# Changing a minibinder against a bacterial CENP-V/GFA domain-containing protein

The target is a bacterial CENP-V/GFA domain-containing protein.

Target sequence: MGSARYEGSCHCGRVAYEVEVDLDKTITCNCSYCQRRGSVLAFSPAQAFTLLKGEEALTEYRFNTQKIQHLFCESCGIESFARASLPDGTPMVAINARCLSGVEPAELQPTLYDGRSR

Starting binder sequence: SDKEMDEMFDQVYDMMMNNGWRDVLEKAGSKESIRKMFRKMYKEFGPEDEDDRHDLMMYFMMMLLYIAMKESNQ

A model of the two together, with the target as the first chain:
């Protein structure tokens, strides 16, 4: 399954977007943050992502280096995507594939990153 | 420490190489050139716990994906 276009949203629908991502390349992590939220992560450049509505509903959380802007819907609390800027200023997004329309979570085959070891 | 950095790099690199991300790594460069990129980023991030490592992993993988996409357009 190569790159394809999807629509995504938070639970209540206030935040909605379109994105092109490759769902054969997904990650889960077992760190403290990820254990609590359960996201299945996919990545794309910002040019392949379009926020359709809900910019005003986004609440930001940053931790550690503060290079990742974790974005939540203020109403329902779902982090359906995150933003980052690479060192040269290029904008990228991280998508929660569980928030994409038409995607069956049981058919995702995410790679586990073990963030607890070491 | 340099030991912790190299251990994390090897973990992330092996994860990517063995789980469907090999094409991204091959386009991004040699293992040693990718390690140098990671080393610079690791020192800038200064990770201290598992959540620090999560954010560094995400940021690094996004950077490699971007590099690979640029190489594909040439």
């Amino acid at each position: 399954m190569g790159s394809a276009r999807y629509e995504g949203s938070c639970h209540c629908g206030r935040v909605a977007y379109e994105v092109e991502v490759d769902l054969d390349k997904t990650i889960t992590c077992n760190c403290s943050y990820c254990q609590r939220r359960g996201s299945v992560l996919a990545f794309s450049p910002a040019q392949a992502f379009t926020l359709l509505k809900g910019e005003e509903a986004l609440t930001e959380y940053r931790f550690n280096t503060q290079k990742i802007q974790h974005l939540f819907c203020e109403s329902c609390g779902i982090e359906s995507f995150a933003r980052a800027s690479l060192p040269d200023g290029t904008p990228m997004v991280a998508i929660n594939a569980r928030c994409l329309s038409g995607v069956e979570p049981a058919e995702l085959q995410p790679t586990l990153y073990d963030g607890r070891s070491r | 420490s340099d030991k912790e950095m190299d251990e994390m790099f090897d973990q992330v690199y092996d994860m990517m190489m063995n789980n469907g991300w090999r094409d991204v790594l091959e386009k991004a460069g040699s293992k040693e050139s990718i390690r140098k990129m990671f080393r610079k980023m690791y020192k800038e991030f200064g990770p201290e716990d598992e959540d620090d490592r999560h954010d560094l992993m995400m940021y690094f993988m996004m950077m490699l994906l971007y590099i690979a996409m640029k190489e594909s357009n040439q």

All structures and binding outcomes here are computed predictions, not measurements.

## 1. p.Arg53Asp/p.Met62Gln

Binder Arg53 hydrogen-bonds to the backbone of target Gly115, while binder Met62 rests against target Phe43, Ala84 and Met92. Modeling suggests that the binder retains its affinity after both changes, and the starting sequence remains the working design.

Asp53 finds other partners, hydrogen-bonding to target Tyr113 and forming a salt bridge with target Arg118. Gln62 still reaches target Phe43 and Met92, perhaps because it is nearly as long as methionine.

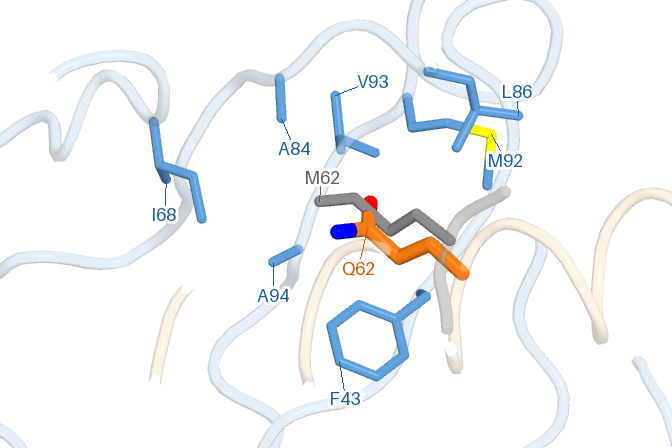
The p.Met62Gln site, with the old side chain gray, the new one orange, and target residues, including Phe43, Ala84 and Met92, blue. Throughout, dashed lines are the polar contacts of just the one model drawn; the description keeps to bonds found in a majority of the models.

## 2. p.Trp21Leu/p.Asp23Trp

Trp21, in a binder loop, lies against target Lys25, Ile27 and Phe43, and binder Asp23 forms a salt bridge with that lysine. For this variant, predicted association is disfavored relative to the working design.

Leu21 reaches only target Lys25, which Trp23 merely grazes. Reduced hydrophobic coverage, the missing charge pair or both could be responsible. Neither change is kept.

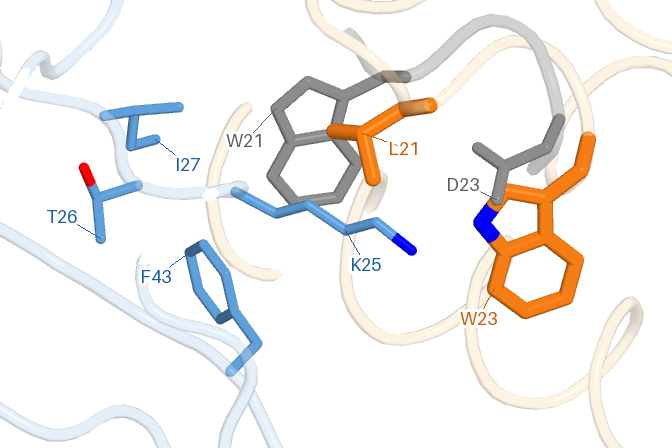
The p.Trp21Leu/p.Asp23Trp changes beside target Lys25, Thr26, Ile27 and Phe43.

## 3. p.His54Val/p.Met63Ile

On binder helix 4, His54 touches target Cys29, Cys31 and Cys34 and hydrogen-bonds to target Arg37, while Met63 skims target Leu86. The model leaves affinity about where it was, so the working design stands.

Val54 trades target Cys34 and Arg37 for Tyr113, and Ile63 settles against target Leu86 and Pro87. The gains may offset the losses.

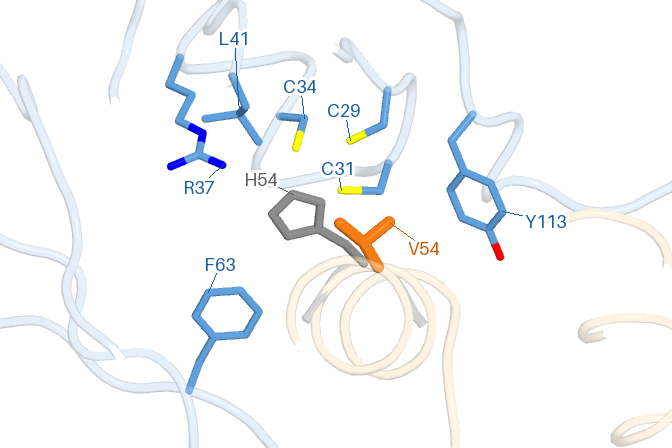
The p.His54Val change among target Cys29, Cys31, Cys34, Arg37 and Tyr113.

## 4. p.Asp51Gln

Asp51, early in binder helix 4, hydrogen-bonds to the backbone of target Ser32 and Tyr33 and touches target Phe63. Once it becomes glutamine, the predicted interaction is strengthened, and this variant becomes the working design.

Gln51 hydrogen-bonds to target Ser32 and stays against Phe63. The benefit may come from removing a charge: a neutral side chain costs less to withdraw from water, and this stretch of the binder is already very acidic.

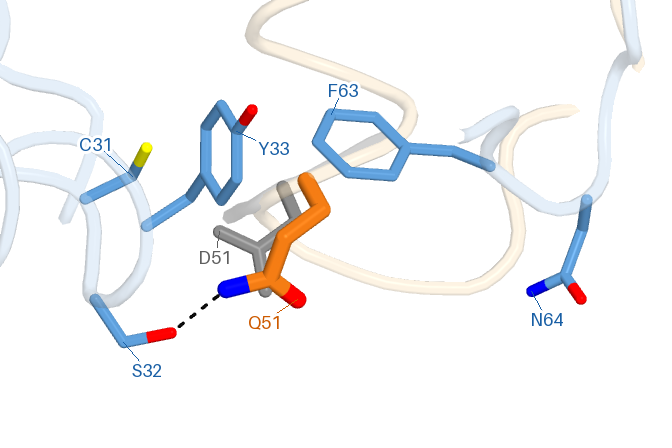
The p.Asp51Gln change near target Ser32, Tyr33 and Phe63.

## 5. p.Asn19Gly/p.Phe45Tyr

Binder loop residue Asn19 touches target Thr111 and makes a backbone hydrogen bond to it. Phe45, on binder helix 3, meets target Thr65 and Lys67. In the model, the variant keeps about the same affinity and is not adopted.

Gly19 has little contact with target Thr111, and Tyr45 retains only target Lys67, suggesting that the lost contacts contribute little.

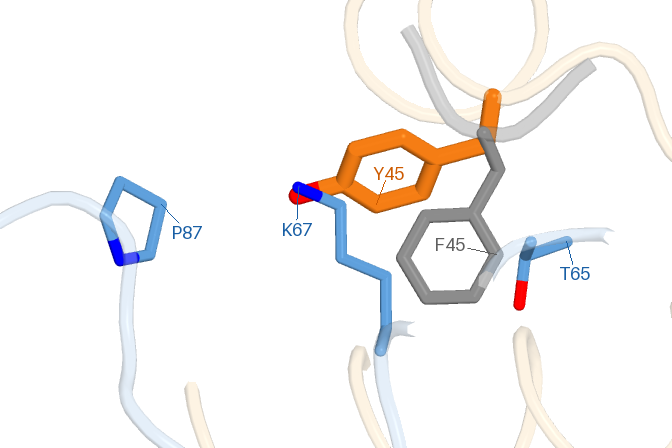
The p.Phe45Tyr change with target Thr65, Lys67 and Pro87.

## 6. p.His54Met/p.Leu65Met

Binder His54 sits against target Cys29, Cys31 and Cys34, and Leu65, farther along the same helix, against target Phe43. With methionine at both positions, predicted association is favored over the working design. Both changes carry forward.

Met54 keeps the cysteines and adds target Phe63, while Met65 stays on target Phe43. A flexible, nonpolar chain plausibly suits the sulfur-rich, aromatic patch better than histidine. However, neither change is tested alone, and hydrogen bonds also appear from binder Trp21 and Asp55 to target Thr111 and Thr65, respectively.

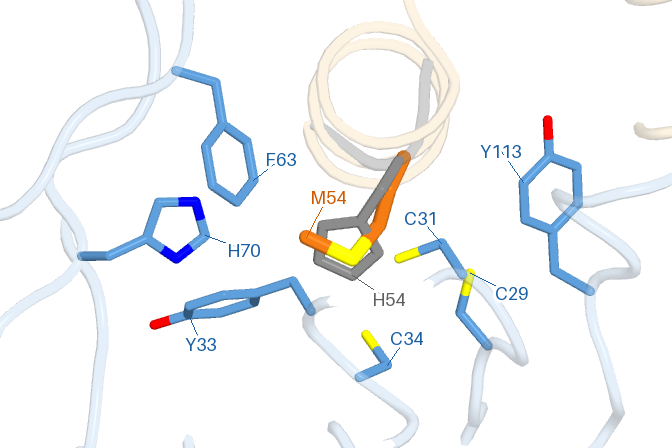
The p.His54Met change among target Cys29, Cys31, Cys34 and Phe63.

## 7. p.Gln51Met/p.Met57Tyr

Binder Gln51 hydrogen-bonds to target Ser32 and touches Tyr33 and Phe63, while binder Met57 spans target Ile27 and Tyr113. The model puts affinity lower than before, and the pair is dropped.

Met51 retains only target Phe63. Tyr57 keeps the same partners, but binder Met15 loses target Ile27. Either the reduced contact at position 51 or crowding by the new ring could account for the decline.

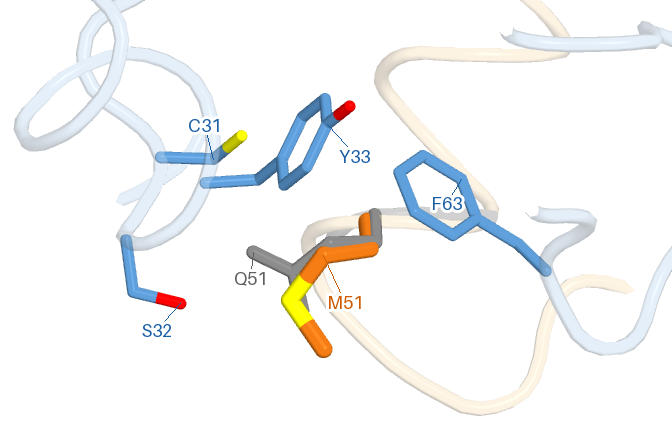
The p.Gln51Met change beside target Ser32, Tyr33 and Phe63.

## 8. p.Gln51Ile/p.Met62Val

Binder Gln51, the hydrogen-bond partner of target Ser32, now changes together with Met62, which covers target Phe43 and Met92. With these changes made, the predicted interaction is undermined, so neither is kept.

Ile51 keeps its aromatic neighbors without the hydrogen bond, and binder Asp52 loses target Asn64. Val62 has the same partners as methionine but may fill the space less well. Both new residues are also beta-branched, a shape that tends to suit helices less.

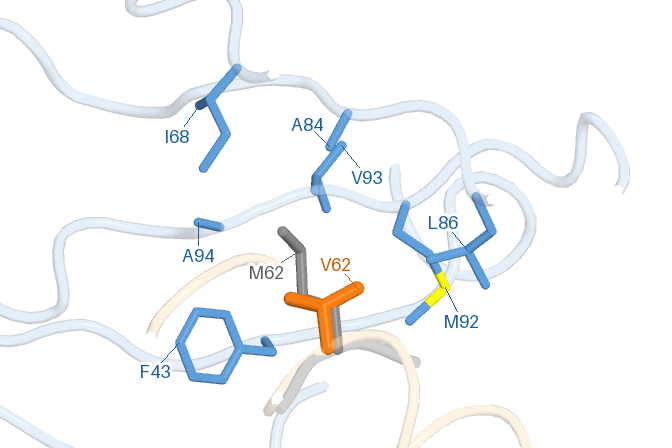
The p.Met62Val change near target Phe43, Ala84 and Met92.

## 9. p.Gln11Val/p.Asp55Asn

Gln11, on binder helix 1, touches target Tyr113 and hydrogen-bonds to the backbone of target Asp114. Binder Asp55 hydrogen-bonds to target Thr65 and His70, beside Phe63 and Ile68. Modeling suggests that the binder loses affinity, and the working design stays.

Val11 loses the backbone bond and scarcely reaches target Tyr113. Asn55 keeps the bond to target His70 but not to Thr65. The thinner hydrogen-bond network is a likely cause, though the two sites cannot be separated.

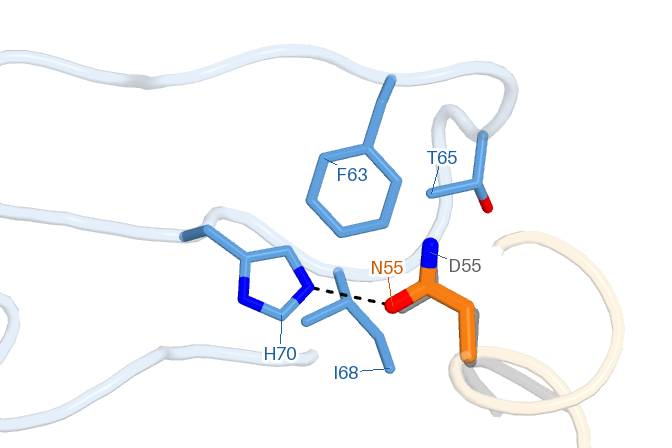
The p.Asp55Asn change with target Phe63, Thr65, Ile68 and His70.

## 10. p.Met57Trp/p.Tyr66Leu

Binder Met57 contacts target Ile27 and Tyr113. Binder Tyr66 lies across target Leu86, Thr90 and Met92, hydrogen-bonding to the threonine. Predicted association for this variant is less favorable than for the working design, and it is set aside.

Leu66 loses target Met92 and the hydrogen bond. Trp57 reaches target Cys29, which binder Met54 gives up. Too little reach at position 66 and too much bulk at 57 are both plausible explanations.

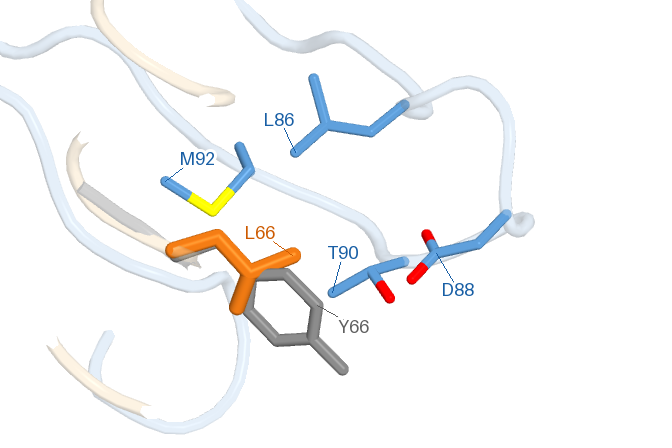
The p.Tyr66Leu change beside target Leu86, Thr90 and Met92.

## 11. p.Glu48Lys/p.Glu50Asp

Binder loop residue Glu48 only brushes target Asn64, and Glu50, at the start of binder helix 4, touches target Cys31. The model puts affinity higher than before, and both changes enter the working design.

Asp50 keeps target Cys31 and hydrogen-bonds to both the backbone and side chain of target Ser32. Its shorter chain seems to position the carboxylate better. Lys48 remains peripheral, though it could help by easing repulsion in this acidic part of the binder.

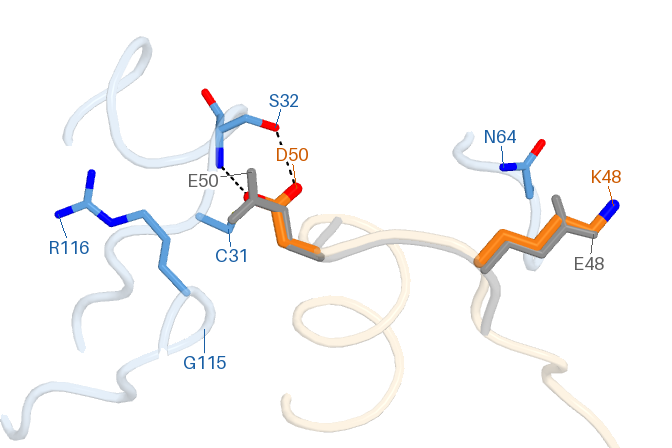
The p.Glu48Lys/p.Glu50Asp changes near target Cys31, Ser32 and Asn64.

## 12. p.Gly46Asp/p.Tyr59Met

Gly46, in a binder loop, has no lasting contact with the target. Binder Tyr59 touches target Lys67, Ile68 and the stretch from Ala84 to Pro87, hydrogen-bonding to the Ser85 backbone. Once both are changed, the computed interaction is strengthened, and the pair carries forward.

Met59 gives up that bond along with target Ile68 and Pro87, and Asp46 stays clear of the target. Binder Asp52 gains a hydrogen bond to the target Thr65 backbone, while binder Arg53 loses its bond to target Gly115. These contacts do not readily explain the improvement.

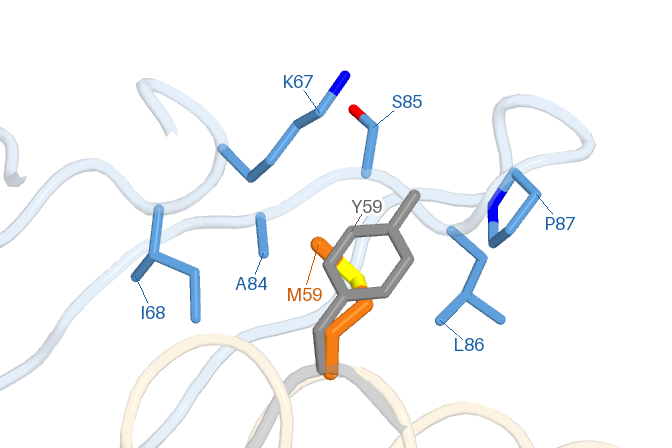
The p.Tyr59Met change with target Lys67, Ile68 and Ala84 through Pro87.

## 13. p.Ser72Ala

Ser72, near the binder's C terminus, makes no persistent contact with the target. Modeling suggests that affinity is retained with alanine, and the working design is unchanged.

Ala72 does not engage the target either, which probably explains the indifference.

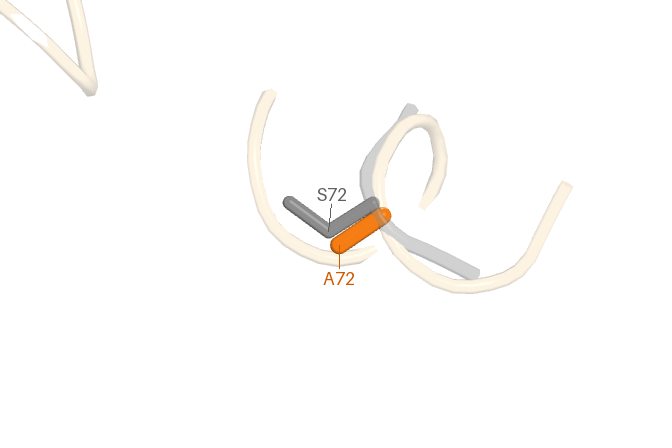
The p.Ser72Ala change, with no target residue near enough to show.

## 14. p.Glu44Asp/p.Gln51Ile

Glu44, on binder helix 3, grazes target Lys67, while binder Gln51 hydrogen-bonds to target Ser32 and touches Phe63. For this variant, predicted association is on par with the working design, which stays in place.

Asp44 forms a salt bridge with target Lys67, and Ile51 meets target Tyr33 and Phe63 without the hydrogen bond. Either the salt bridge compensates or that bond is dispensable here.

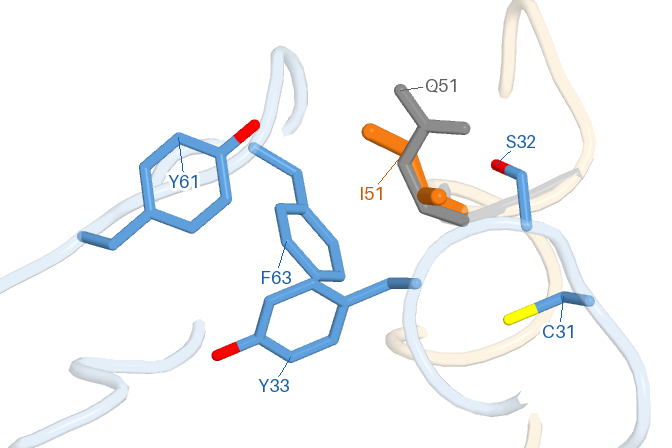
The p.Gln51Ile change beside target Ser32, Tyr33 and Phe63.

## 15. p.Asn19Met/p.Glu44Asp

Binder Asn19 rests on target Thr111 with a backbone hydrogen bond, and binder Glu44 lies just within reach of target Lys67. The model leaves affinity far lower than before, and the variant is discarded.

Met19 preserves the contacts with target Thr111, but Asp44 forms no salt bridge this time. Binder Gln11, Asp50 and Met58 lose close contact with target Tyr113, Ser32 and His70, respectively. Since variant 14 tolerates Asp44, methionine in the loop is the likelier cause, although its own contacts do not explain so large a drop.

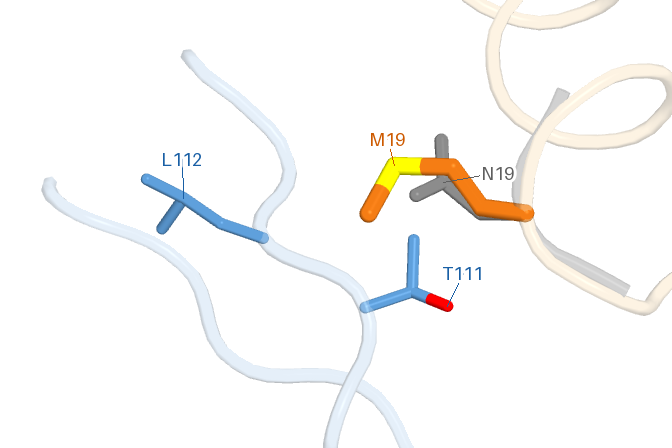
The p.Asn19Met change next to target Thr111 and Leu112.

## 16. p.Gln51Asp/p.Tyr66Val

Binder Gln51, beside target Ser32 and Phe63, returns to aspartate, and valine replaces binder Tyr66 over target Leu86, Thr90 and Met92. Together the changes severely undermine the predicted interaction and are not kept.

Asp51 regains its bonds to the target backbone, but binder Asp50 loses its bond to the target Ser32 side chain, so the adjacent carboxylates may compete. Val66 no longer reaches target Thr90. Variant 4 already argues against Asp51, and the smaller residue at 66 may add to the cost.

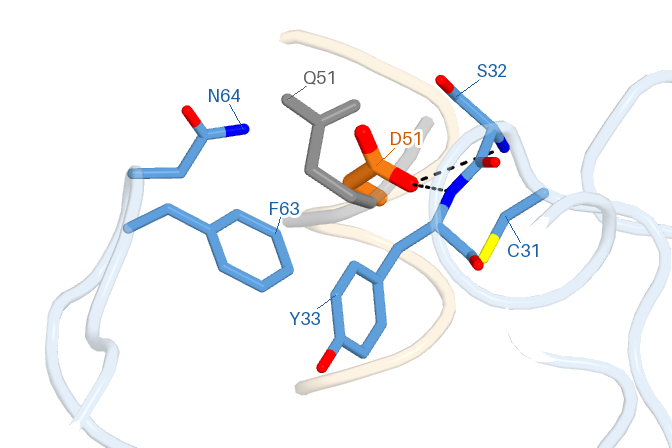
The p.Gln51Asp change near target Cys31, Ser32, Tyr33 and Phe63.

## 17. p.Met69Ile

Met69, late in binder helix 4, leans on target Pro45. In the model, the binder holds its affinity after the change, and the working design keeps methionine.

Ile69 touches the same proline, suggesting that either hydrophobic shape serves at this edge of the interface.

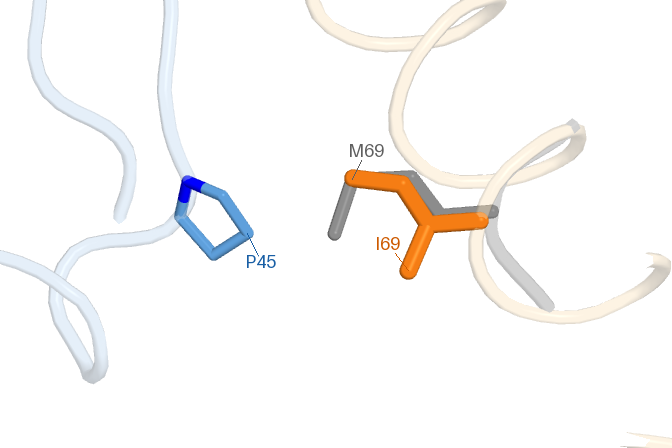
The p.Met69Ile change beside target Pro45.

## 18. p.Gln51Ser/p.Met58Ser

Binder Gln51 contacts target Ser32 and Phe63, while binder Met58 nestles among target Leu41, Phe43, Ile68 and His70. With serine at both positions, predicted association is level with the working design, and the variant is not adopted.

Ser51 retains only target Phe63, and Ser58 only target Phe43. The contacts do not explain why giving up so much hydrophobic surface costs so little.

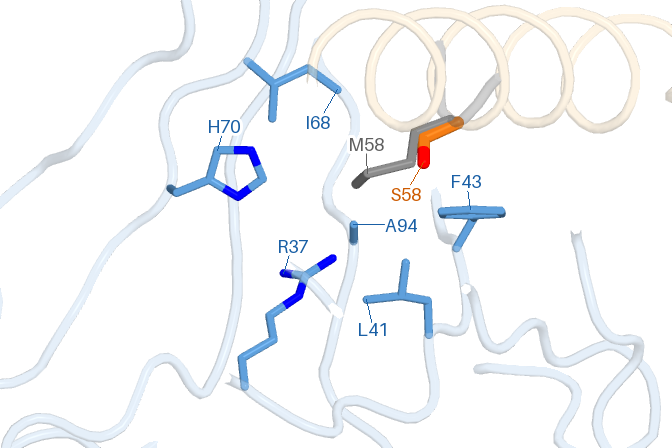
The p.Met58Ser change among target Leu41, Phe43, Ile68 and His70.

## 19. p.Phe45His/p.Met57Gly

Binder Phe45 lies against target Thr65 and Lys67, and binder Met57 against target Ile27 and Tyr113. The model puts affinity far below its previous level, so neither change is kept.

His45 keeps the same partners, whereas Gly57 loses target Ile27 and hardly reaches Tyr113. Binder Met15 and Gln11 also lose contact with that patch. Glycine is the likelier cause, since it removes a side chain and tends to destabilize helices, but it is not tested alone.

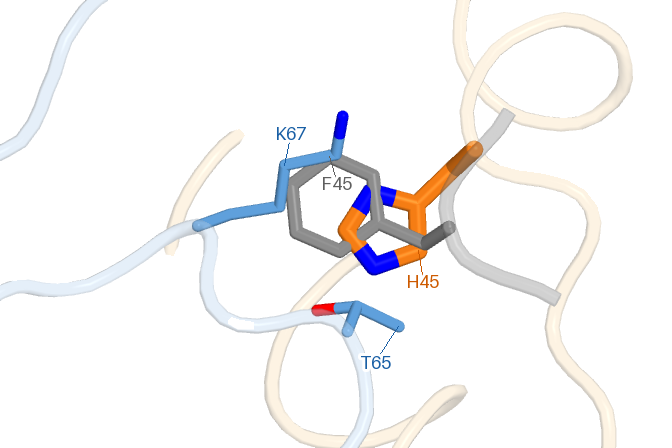
The p.Phe45His change with target Thr65 and Lys67.

## What this target wants from a binder

The best design is variant 12, which carries p.Gly46Asp/p.Glu48Lys/p.Glu50Asp/p.Asp51Gln/p.His54Met/p.Tyr59Met/p.Leu65Met relative to the start. It is predicted to bind far better than the starting design, and its interface is modeled with confidence.

Final binder sequence: SDKEMDEMFDQVYDMMMNNGWRDVLEKAGSKESIRKMFRKMYKEFDPKDDQDRMDLMMMFMMMLMYIAMKESNQ

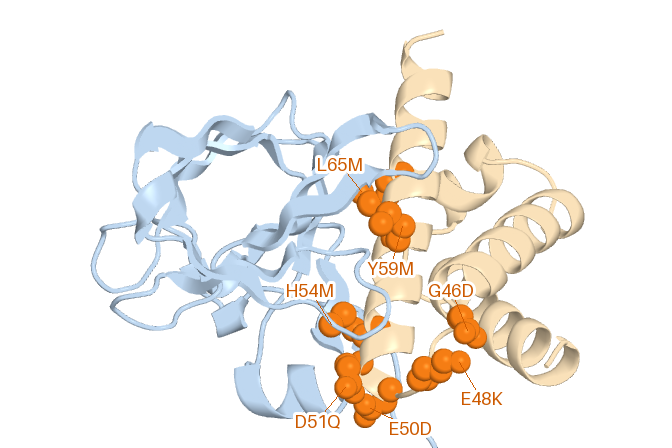
The whole final complex, with the target pale blue, the binder pale orange, and side chains that differ from the start as orange spheres.

The predictions favor an interface carried by binder helix 4, with flexible, nonpolar side chains along its face. Met54 covers the target's Cys29, Cys31, Cys34 and Phe63. Binder Met57 meets target Ile27 and Tyr113, Met59 follows target Ala84 to Leu86, and Met62 and Met65 share target Phe43. Binder Tyr66 supplies a large ring over target Leu86, Thr90 and Met92.

At the start of that helix, the predictions favor polar residues: Asp50 and an uncharged Gln51 facing target Ser32, Asp52 facing target Asn64 and Thr65, and Asp55 facing target Thr65 and His70. Elsewhere on the binder, they favor keeping Gln11 near target Tyr113 and Asp114, and Trp21 and Asp23 around target Lys25. Binder positions 69 and 72 accept the conservative changes tried, and position 58 tolerates serine in the one pairing examined.

On the binder, the predictions argue against aspartate at 51, glycine or a bulky aromatic at 57, smaller aliphatic residues at 66, valine at 62 and methionine at 19. Only the first is tested by a single change, so the rest remain inferences from pairs.